Nanobody mutations against a bacterial sulfurtransferase

A surface made mostly of loops, rich in glycine and charged residues, offers a binder exposed backbone but little hydrophobic area. Any polar group buried there gives up water and needs a new partner. This was the problem that a site on a bacterial sulfurtransferase posed for a nanobody. Every structure and effect described here was computed, and none has been confirmed by experiment.

Target sequence: MSDTMTPEELEQKLKGGNPPQVLDVRRKTDRESDPAMIPGAEWKDPEQVGEWGAALGSREVVVYCARGGSVSRSVQENLRQKNIDAKFIEGGLEAWKRSGRSVEKP

Starting nanobody: QVQLVESGGGLVQAGGSLRLSCAASGFTGKIYSIRWYRQAPGKEREWVAAISLEDGRTYYADSVKGRFTISRDNAKNTVYLQMNSLKPEDTAVYYCNVPYEDERGNLYFYWGQGTQVTVSA

Predicted structure:
């Protein structure tokens, strides 16, 4: 399924002139234990995707959670029902950091 | 030293205009784009506009299209955000942002200190 994006692919888009909207959809507890974020990301509560998902504009959307697992897939499925073709980061924040890429601290 | 300095903020009445500037200096690596974000009290930071330094294309958030214009001065390392038809909901701190790749290939997002824009009813 081509619904994922690698850390390398995201980095190339983040350098471009029209970067995707990157959404950190980690549960609050995961975020509290590791507050670092992918550069330019905004946190969105995955339990409230019904509300904030409806307000997303026309920009390309990429989401990530801690490990690229069930939370990311659940958020993607919810957004797809709203006709938003979101991708999620394969391996999540963990893969981003393991690849040696920089993070932002709040 | 890498620096991003925003200026041009202030207090303006609804319907008015402001022009923000972002002066970028000290970048030894490649800069692909310069962007504006804003953050209102109690809200998440949101993207507003961007200009590609590779081809000059401009991009805008839906909430500001038709009212805001981003431009650059090629003779100066300065990017401008012209804000027209301002509304109270445009009240925020506005930040300039640059994705910067250092000589080792590490990507960083550099942020300025921000400039306050207040739009009164």
């Amino acid at each position: 399924m081509s619904d994922t994006m690698t850390p390398e692919e995201l980095e190339q888009k983040l350098k471009g002139g029209n970067p995707p909207q990157v959404l950190d959809v980690r549960r609050k507890t995961d975020r509290e234990s590791d507050p670092a974020m992918i550069p330019g990301a905004e946190w969105k509560d995955p339990e409230q995707v019904g509300e904030w998902g409806a307000a997303l504009g026309s920009r390309e959307v990429v989401v990530y959670c801690a490990r690229g697992g069930s939370v990311s897939r659940s958020v993607q499925e919810n957004l797809r029902q709203k006709n938003i073709d979101a991708k999620f980061i394969e391996g999540g924040l963990e893969a981003w950091k393991r690849s040696g890429r920089s993070v932002e601290k709040p | 030293q890498v620096q991003l300095v925003e200026s041009g903020g202030g207090l303006v009445q609804a319907g008015g205009s402001l022009r923000l500037s972002c002066a970028a200096s000290g970048f030894t690596g490649k800069i692909y784009s310069i962007r504006w974000y804003r953050q209102a009290p109690g809200k998440e930071r949101e993207w507003v506009a961007a200009i590609s330094l590779e081809d000059g294309r401009t991009y805008y958030a839906d909430s500001v299209k038709g009212r805001f214009t981003i431009s650059r001065d090629n003779a100066k390392n300065t990017v401008y955000l012209q804000m027209n038809s301002l509304k109270p909901e445009d009240t925020a701190v506005y930040y300039c942002n640059v994705p910067y790749e250092d000589e080792r290939g590490n990507l960083y997002f550099y942020w300025g200190q921000g400039t306050q824009v207040t739009v009164s009813a």

Numbering runs sequentially along each chain, without an antibody scheme. The site comprised a helix bearing target Glu11, Leu14 and Lys15, the following loop from Gly16 to Pro19, and loops around Pro39, Arg59 and Ser102. Each variant was made from the working design, the best so far, and compared with it.

1. S33Q/P99W/L107Q changed CDR1 and CDR3. Binder Ser33 had hydrogen-bonded to the target's Gly16 backbone, Pro99 had grazed target Leu14 and Lys15, and Leu107 had rested on that helix. The mutations appeared to compromise predicted binding severely. No reliable pose emerged, and the three effects could not be separated.

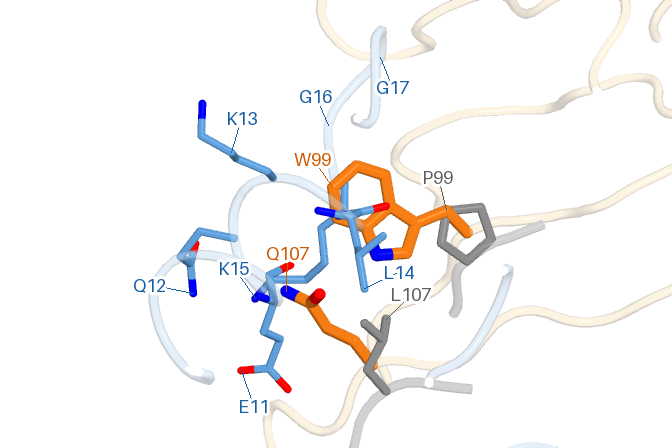
L107Q and P99W near target Leu14 and Lys15, with the variant laid onto the earlier pose, old side chains gray, new ones orange and target residues blue. Each close-up shows one of several predicted models, with close polar atoms joined by dashes; the text goes by what most predictions agree on, which may be fewer bonds.

2. F109R replaced a CDR3 ring that lay against target Leu14, Pro39 and Gly40. This variant was predicted to be a weaker binder than the working design. Its placement was uncertain, so contacts could not explain the result, though losing nonpolar packing may have mattered in this setting.

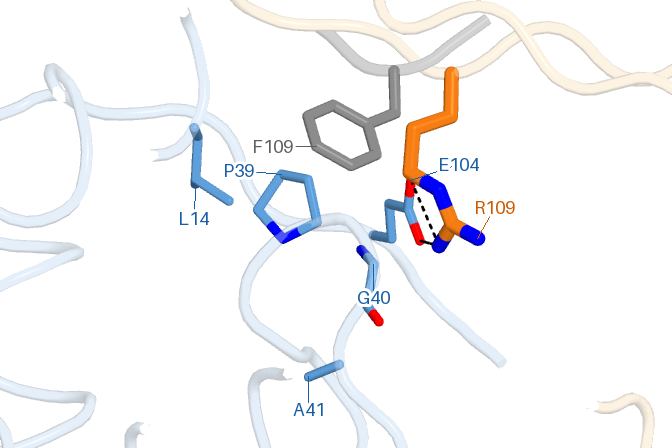
F109R near target Leu14, Pro39, Gly40 and Glu104.

3. N106K lengthened a CDR3 residue that had only brushed target Gly100 and Ser102. In the prediction it outperformed the working design and took its place. Lysine hydrogen-bonded to the target's Gly100 backbone, probably because its flexible chain could carry a donor to a carbonyl that asparagine had not engaged.

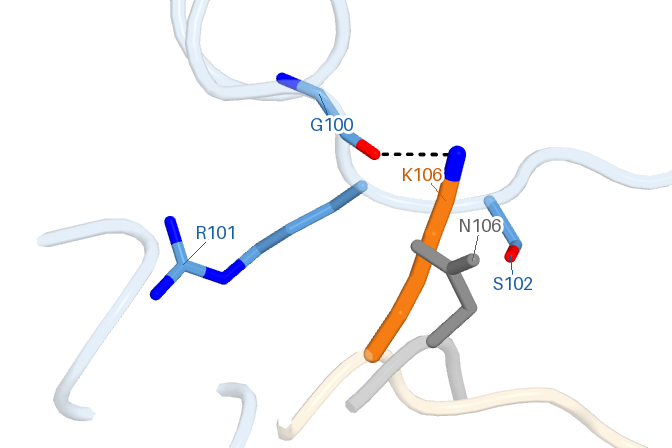
N106K near target Gly100 and Ser102.

4. R57K/Y59S altered CDR2, where Arg57 had no lasting contact and Tyr59 leaned on target Gly17 and Asn18. The target was expected to be bound better, and both mutations were kept. Binder Lys57 stayed uninvolved, while Ser59 hydrogen-bonded to the target's Gly17 backbone. Binder Ser33, Trp47 and Ala50 gained contacts with target Lys15, Pro19 and Gly17, respectively. The smaller residue may have let the loop settle closer, although it was not tested alone.

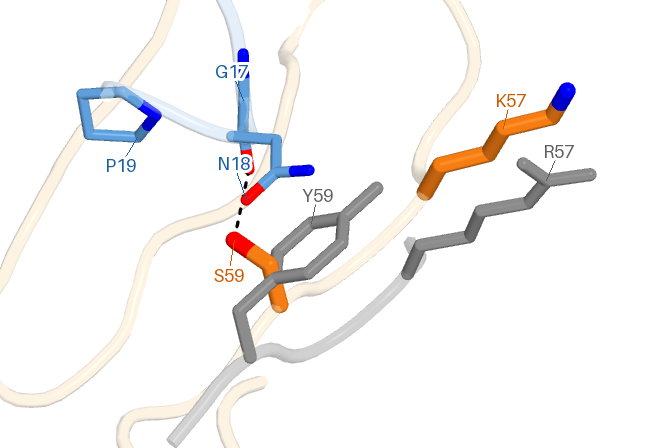
Y59S and R57K with target Gly17, Asn18 and Pro19.

5. K106W exchanged the lysine bonded to the target's Gly100 backbone for an indole. The result was a large loss in computed affinity. Tryptophan lay against target Ser102 and Val103, but that packing apparently could not replace a flexible, charged donor.

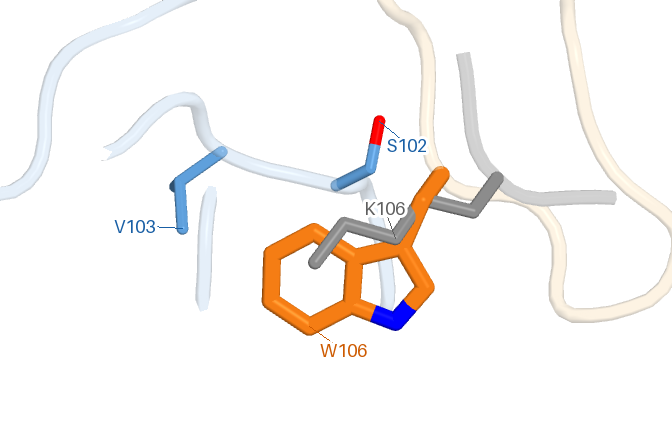
K106W near target Ser102 and Val103, with the old binder laid onto the new pose.

6. S33R/A50D put charges at binder Ser33, bonded to the backbone of target Lys15 and Gly16, and Ala50, which touched target Gly17 and Pro19. Predicted binding appeared badly compromised. Arginine kept only the Lys15 hydrogen bond, aspartate hardly reached the loop, and binder Asp62 lost its bond to the target's Ser58 backbone. Larger, charged groups probably fitted this close approach poorly.

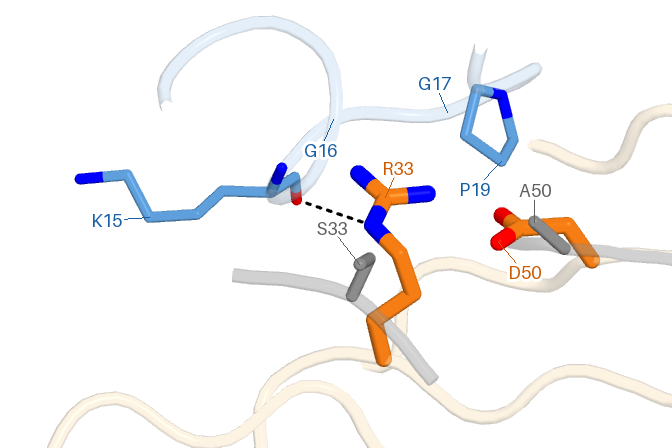
S33R and A50D near target Lys15, Gly16, Gly17 and Pro19.

7. I51S/S59H/L107N changed binder Ile51, which skimmed target Gly17; Ser59, bonded to that glycine's backbone; and Leu107, against target Glu11 and Lys15. Modelled binding was about the same, so the working design stood. Ser51 made no lasting contact, and His59 kept the packing without the hydrogen bond, while Asn107 added bonds to both charged helix residues. Gains and losses may have cancelled.

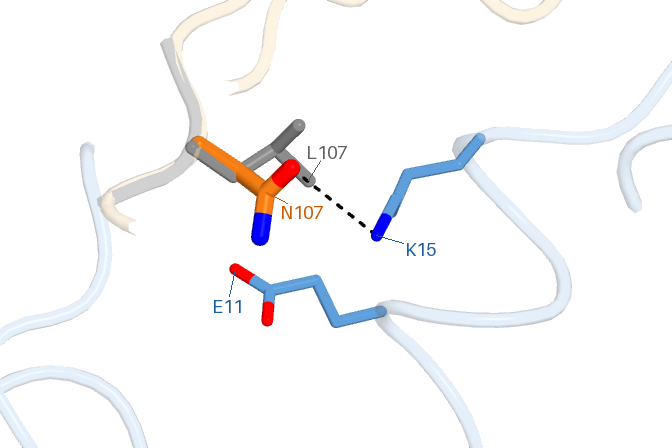
L107N near target Glu11 and Lys15.

8. I51F/L107Y/Y108F placed new rings at binder Ile51, marginally touching target Gly17, and Leu107, on the target helix, and removed the hydroxyl from Tyr108, at the edge of target Ser102. It fell far short of the working design in the prediction. Crowding was plausible, but the pose was too uncertain to show it.

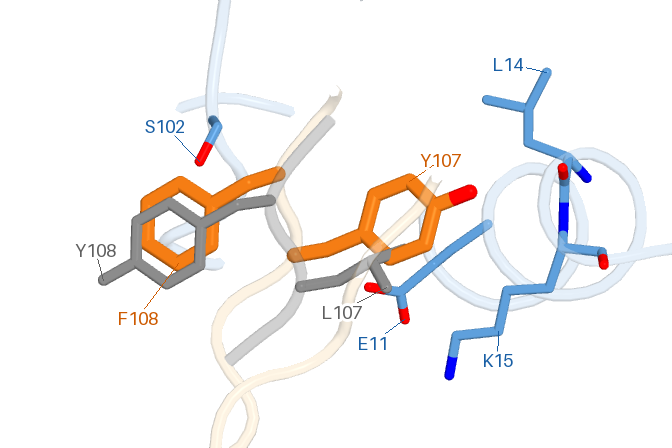
L107Y and Y108F near target Glu11, Leu14, Lys15 and Ser102.

9. S33G removed the CDR1 side chain that bonded to the backbone of target Lys15 and Gly16. The target was expected to be bound much worse. Glycine made no stable contact, and binder Trp47, Ala50 and Pro99 also lost packing. These wider losses suggested that serine helped shape the binding surface, beyond supplying hydrogen bonds.

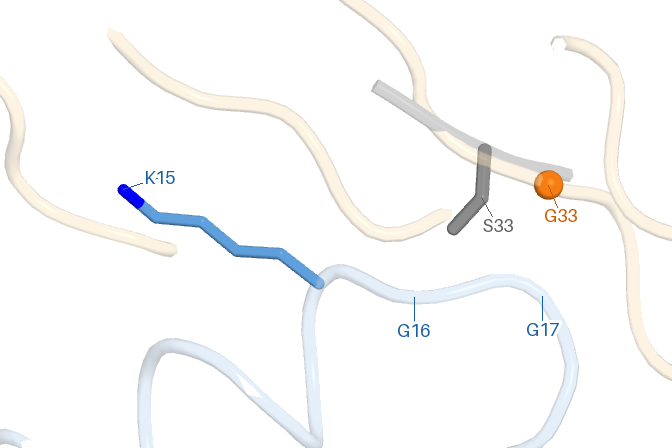
S33G near target Lys15, Gly16 and Gly17.

10. S52N/S59Y enlarged binder Ser52, which grazed target Gly17, and restored tyrosine where Ser59 bonded to that glycine's backbone. Computed affinity fell. Asn52 found no steady partner, and Tyr59 covered target Gly17 and Asn18 without the hydrogen bond. This fitted a preference for serine at 59, though either mutation could have contributed.

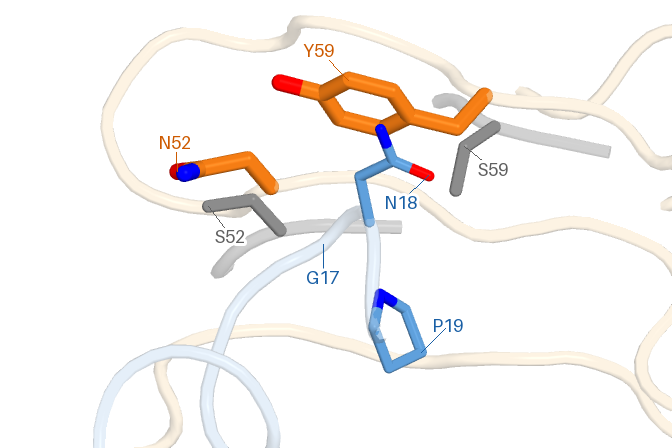
S59Y and S52N with target Gly17, Asn18 and Pro19.

11. S52H/P99R/F109L replaced binder Ser52, just touching target Gly17; Pro99, against target Lys15; and Phe109, on target Leu14 and Pro39. Together they appeared to weaken predicted binding sharply. No trustworthy pose resulted. Arginine beside the target's lysine might have been repelled, but this remained conjecture.

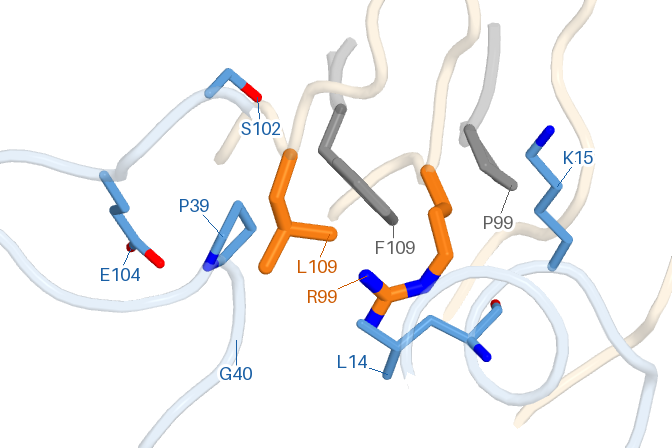
F109L and P99R near target Leu14, Lys15, Pro39 and Gly40.

12. S33K/S59Q lengthened two binder serines that hydrogen-bonded to the target backbone from Lys15 to Gly17. This variant was modelled as a far weaker binder and could not be placed reliably. Both new residues could donate hydrogen bonds, but they may have been too long for the space.

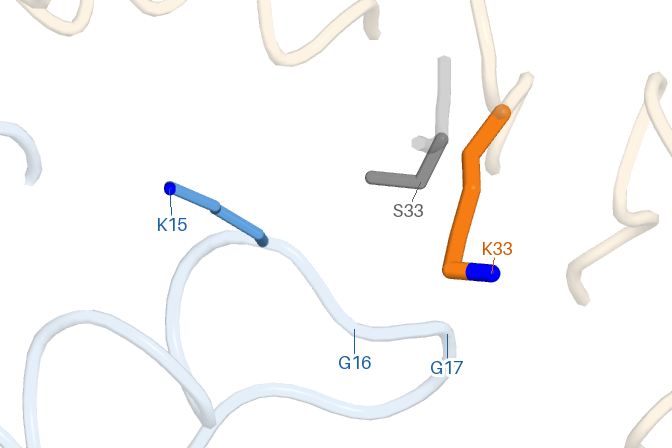
S33K near target Lys15, Gly16 and Gly17.

13. I51V/F109N trimmed binder Ile51, in faint contact with target Gly17, and made Phe109 polar where it met target Leu14 and Pro39. It underperformed the working design in the prediction. Val51 had no steady contact, and Asn109 hydrogen-bonded to target Glu104 but gave up the packing. A short amide probably reached too little of this patch.

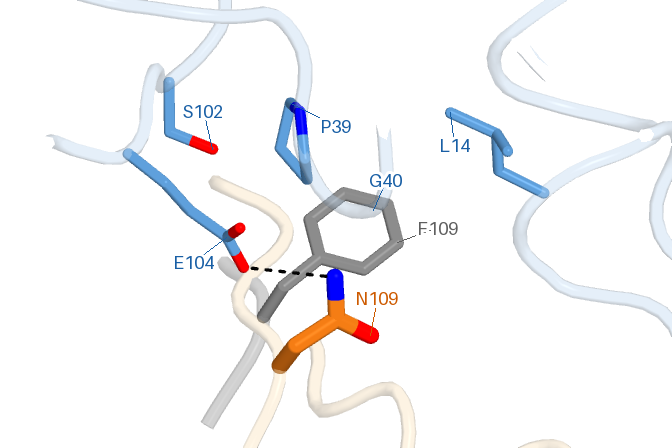
F109N near target Leu14, Pro39, Gly40 and Glu104.

14. K106F/L107H put rings in place of binder Lys106, bonded to the target's Gly100 backbone, and Leu107, against target Glu11 and Lys15. Much poorer binding of the target was expected, and no dependable pose was found. The result echoed K106W, although histidine may have shared responsibility.

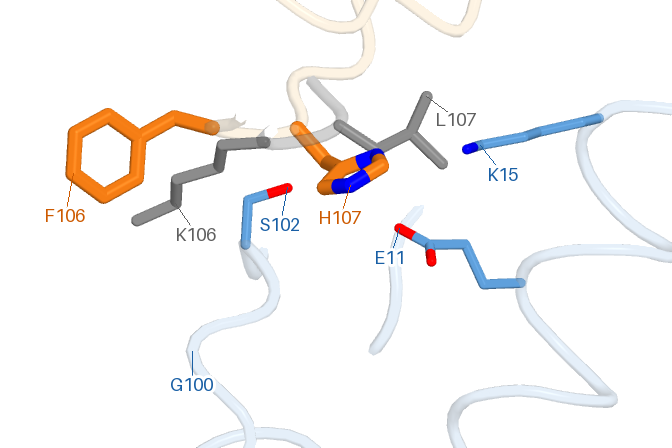
L107H and K106F near target Glu11, Lys15, Gly100 and Ser102.

15. S52N/S59R/L107I enlarged binder Ser52 and Ser59, both at target Gly17, and moved the branch point of Leu107, against the target helix. The outcome was a steep drop in computed affinity. With the pose unresolved no cause could be assigned, though added bulk at the glycine loop was again a candidate.

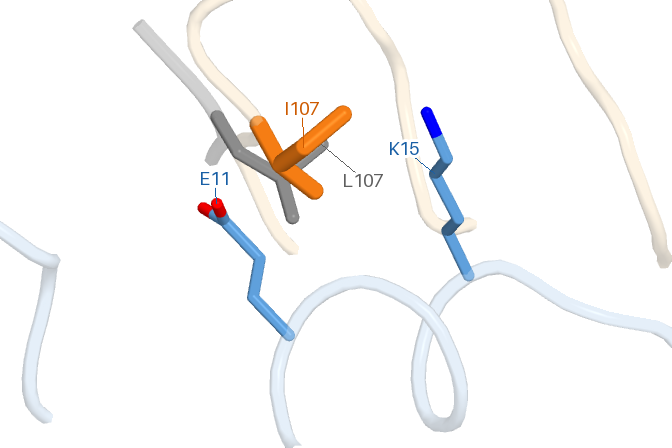
L107I near target Glu11 and Lys15.

16. Y108R/F109R replaced two CDR3 aromatics, Tyr108 at the fringe of target Ser102 and Phe109 on target Leu14 and Pro39. The pair appeared to boost predicted binding and was carried forward. Arg108 remained peripheral, while Arg109 lay along target Pro39 and Gly40 and formed a salt bridge with target Glu104, which lost its bond to binder Trp111. Arginine could plausibly supply both packing and charge pairing. Since F109R alone had fared worse earlier, the benefit seemed to depend on Arg108 or the intervening mutations.

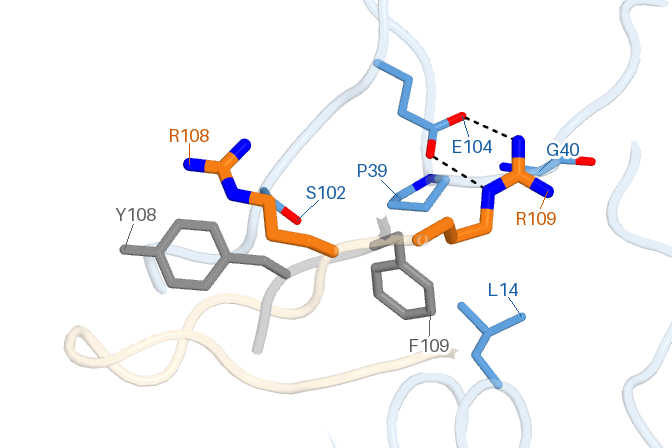
F109R and Y108R near target Pro39, Gly40, Ser102 and Glu104.

17. S52A/P99A/E103P changed binder Ser52, which brushed target Gly17; Pro99, against target Lys15; and Glu103, which had no lasting contact. This variant was predicted to be the stronger binder and became the working design. Ala52 settled on target Gly16, Ala99 grazed target Leu14, and Pro103 stayed clear. Binder Ser59 added hydrogen bonds to target Gly17 and Asn18, and binder Glu44 paired with target Lys44, while binder Ser33 lost its bonds. The interface seemed to have reseated, with no single mutation clearly responsible.

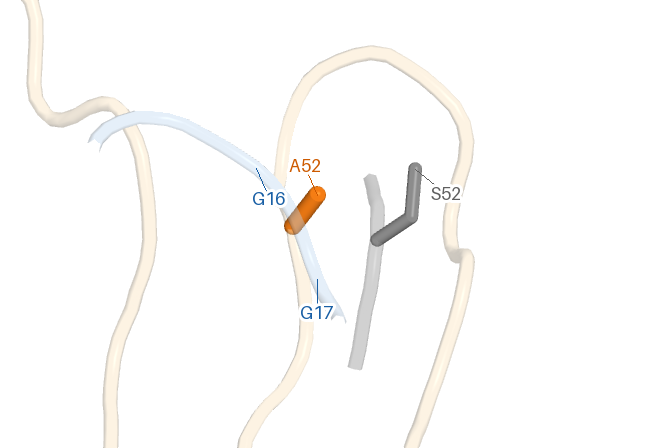
S52A near target Gly16 and Gly17.

18. Y32R/A50D introduced charges where binder Tyr32 rested on target Lys15 and Ala50 on target Pro19. It ranked far below the working design in predicted binding and gave no reliable pose. Arginine may have been repelled by the lysine, and aspartate, again part of a large loss, may have been costly to bury.

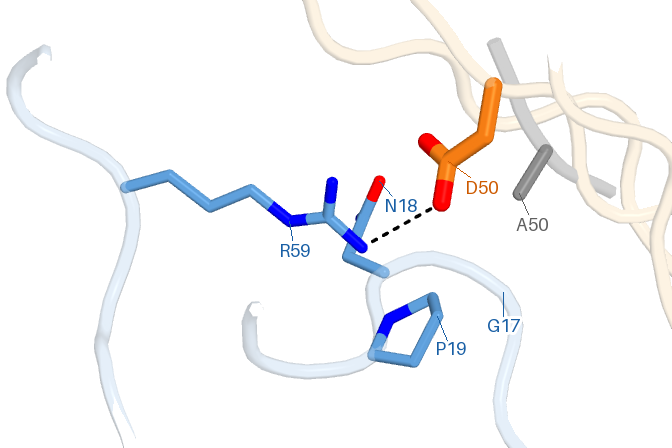
A50D near target Gly17, Asn18, Pro19 and Arg59.

19. Y32V shrank the CDR1 ring lying against target Lys15. The target was expected to be bound worse. Valine still touched that lysine, and binder Glu101 gained a salt bridge to it, but the Glu44 salt bridge and the bond from Ser59 to target Asn18 disappeared. The broader ring may have held the binder in a better orientation.

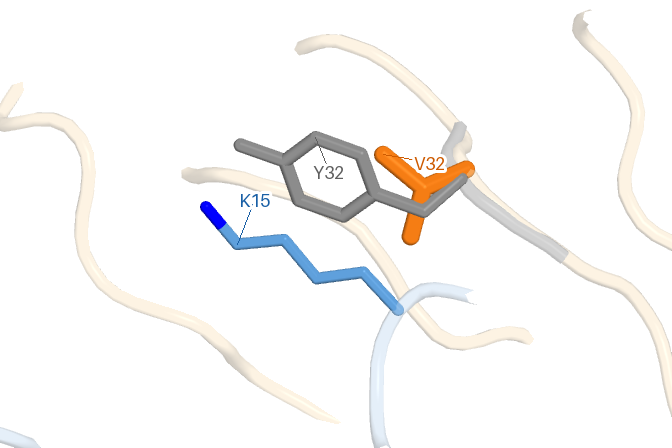
Y32V near target Lys15.

The best design was variant 17, carrying S52A/R57K/Y59S/P99A/E103P/N106K/Y108R/F109R. Its predicted binding was far better than that of the start, with a confidently modelled interface.

Final nanobody: QVQLVESGGGLVQAGGSLRLSCAASGFTGKIYSIRWYRQAPGKEREWVAAIALEDGKTSYADSVKGRFTISRDNAKNTVYLQMNSLKPEDTAVYYCNVAYEDPRGKLRRYWGQGTQVTVSA

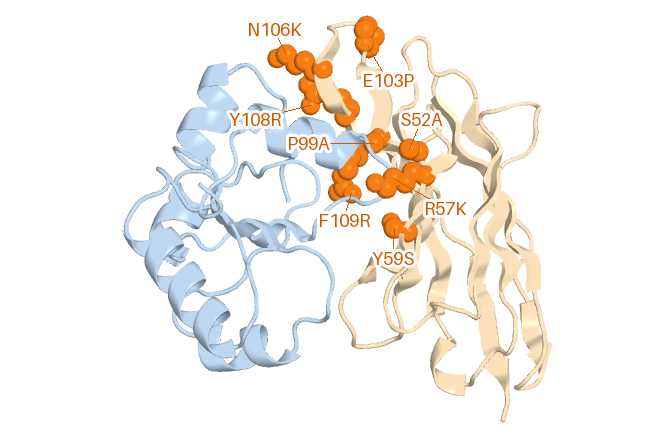
The final complex, with the target pale blue, the binder pale orange and side chains that differ from the start as orange spheres.

The predictions favored small binder residues along the target loop from Gly16 to Pro19: alanine at 50 and 52, and serine at 59 for hydrogen bonding. Serine was also preferred at 33, although its bonds did not persist. On the target helix they favored binder Tyr32 against Lys15 and Leu107 against Leu14, with Arg35 bonded to the Leu14 backbone.

Near target Ser102, they favored a flexible lysine at binder 106, beside the backbone bond from Leu107. Arginine at 109 bridged the target's Pro39 patch and Glu104, but helped only in a later design alongside Arg108. The unmutated framework residues Glu44, Trp47 and Asp62 met target Lys44, Arg59 and Ser58, respectively. The predictions argued against glycine or long side chains at binder 33, valine at 32 and aromatics at 106 and, from combined mutations only, against aspartate at 50 and added bulk at 52 or 99.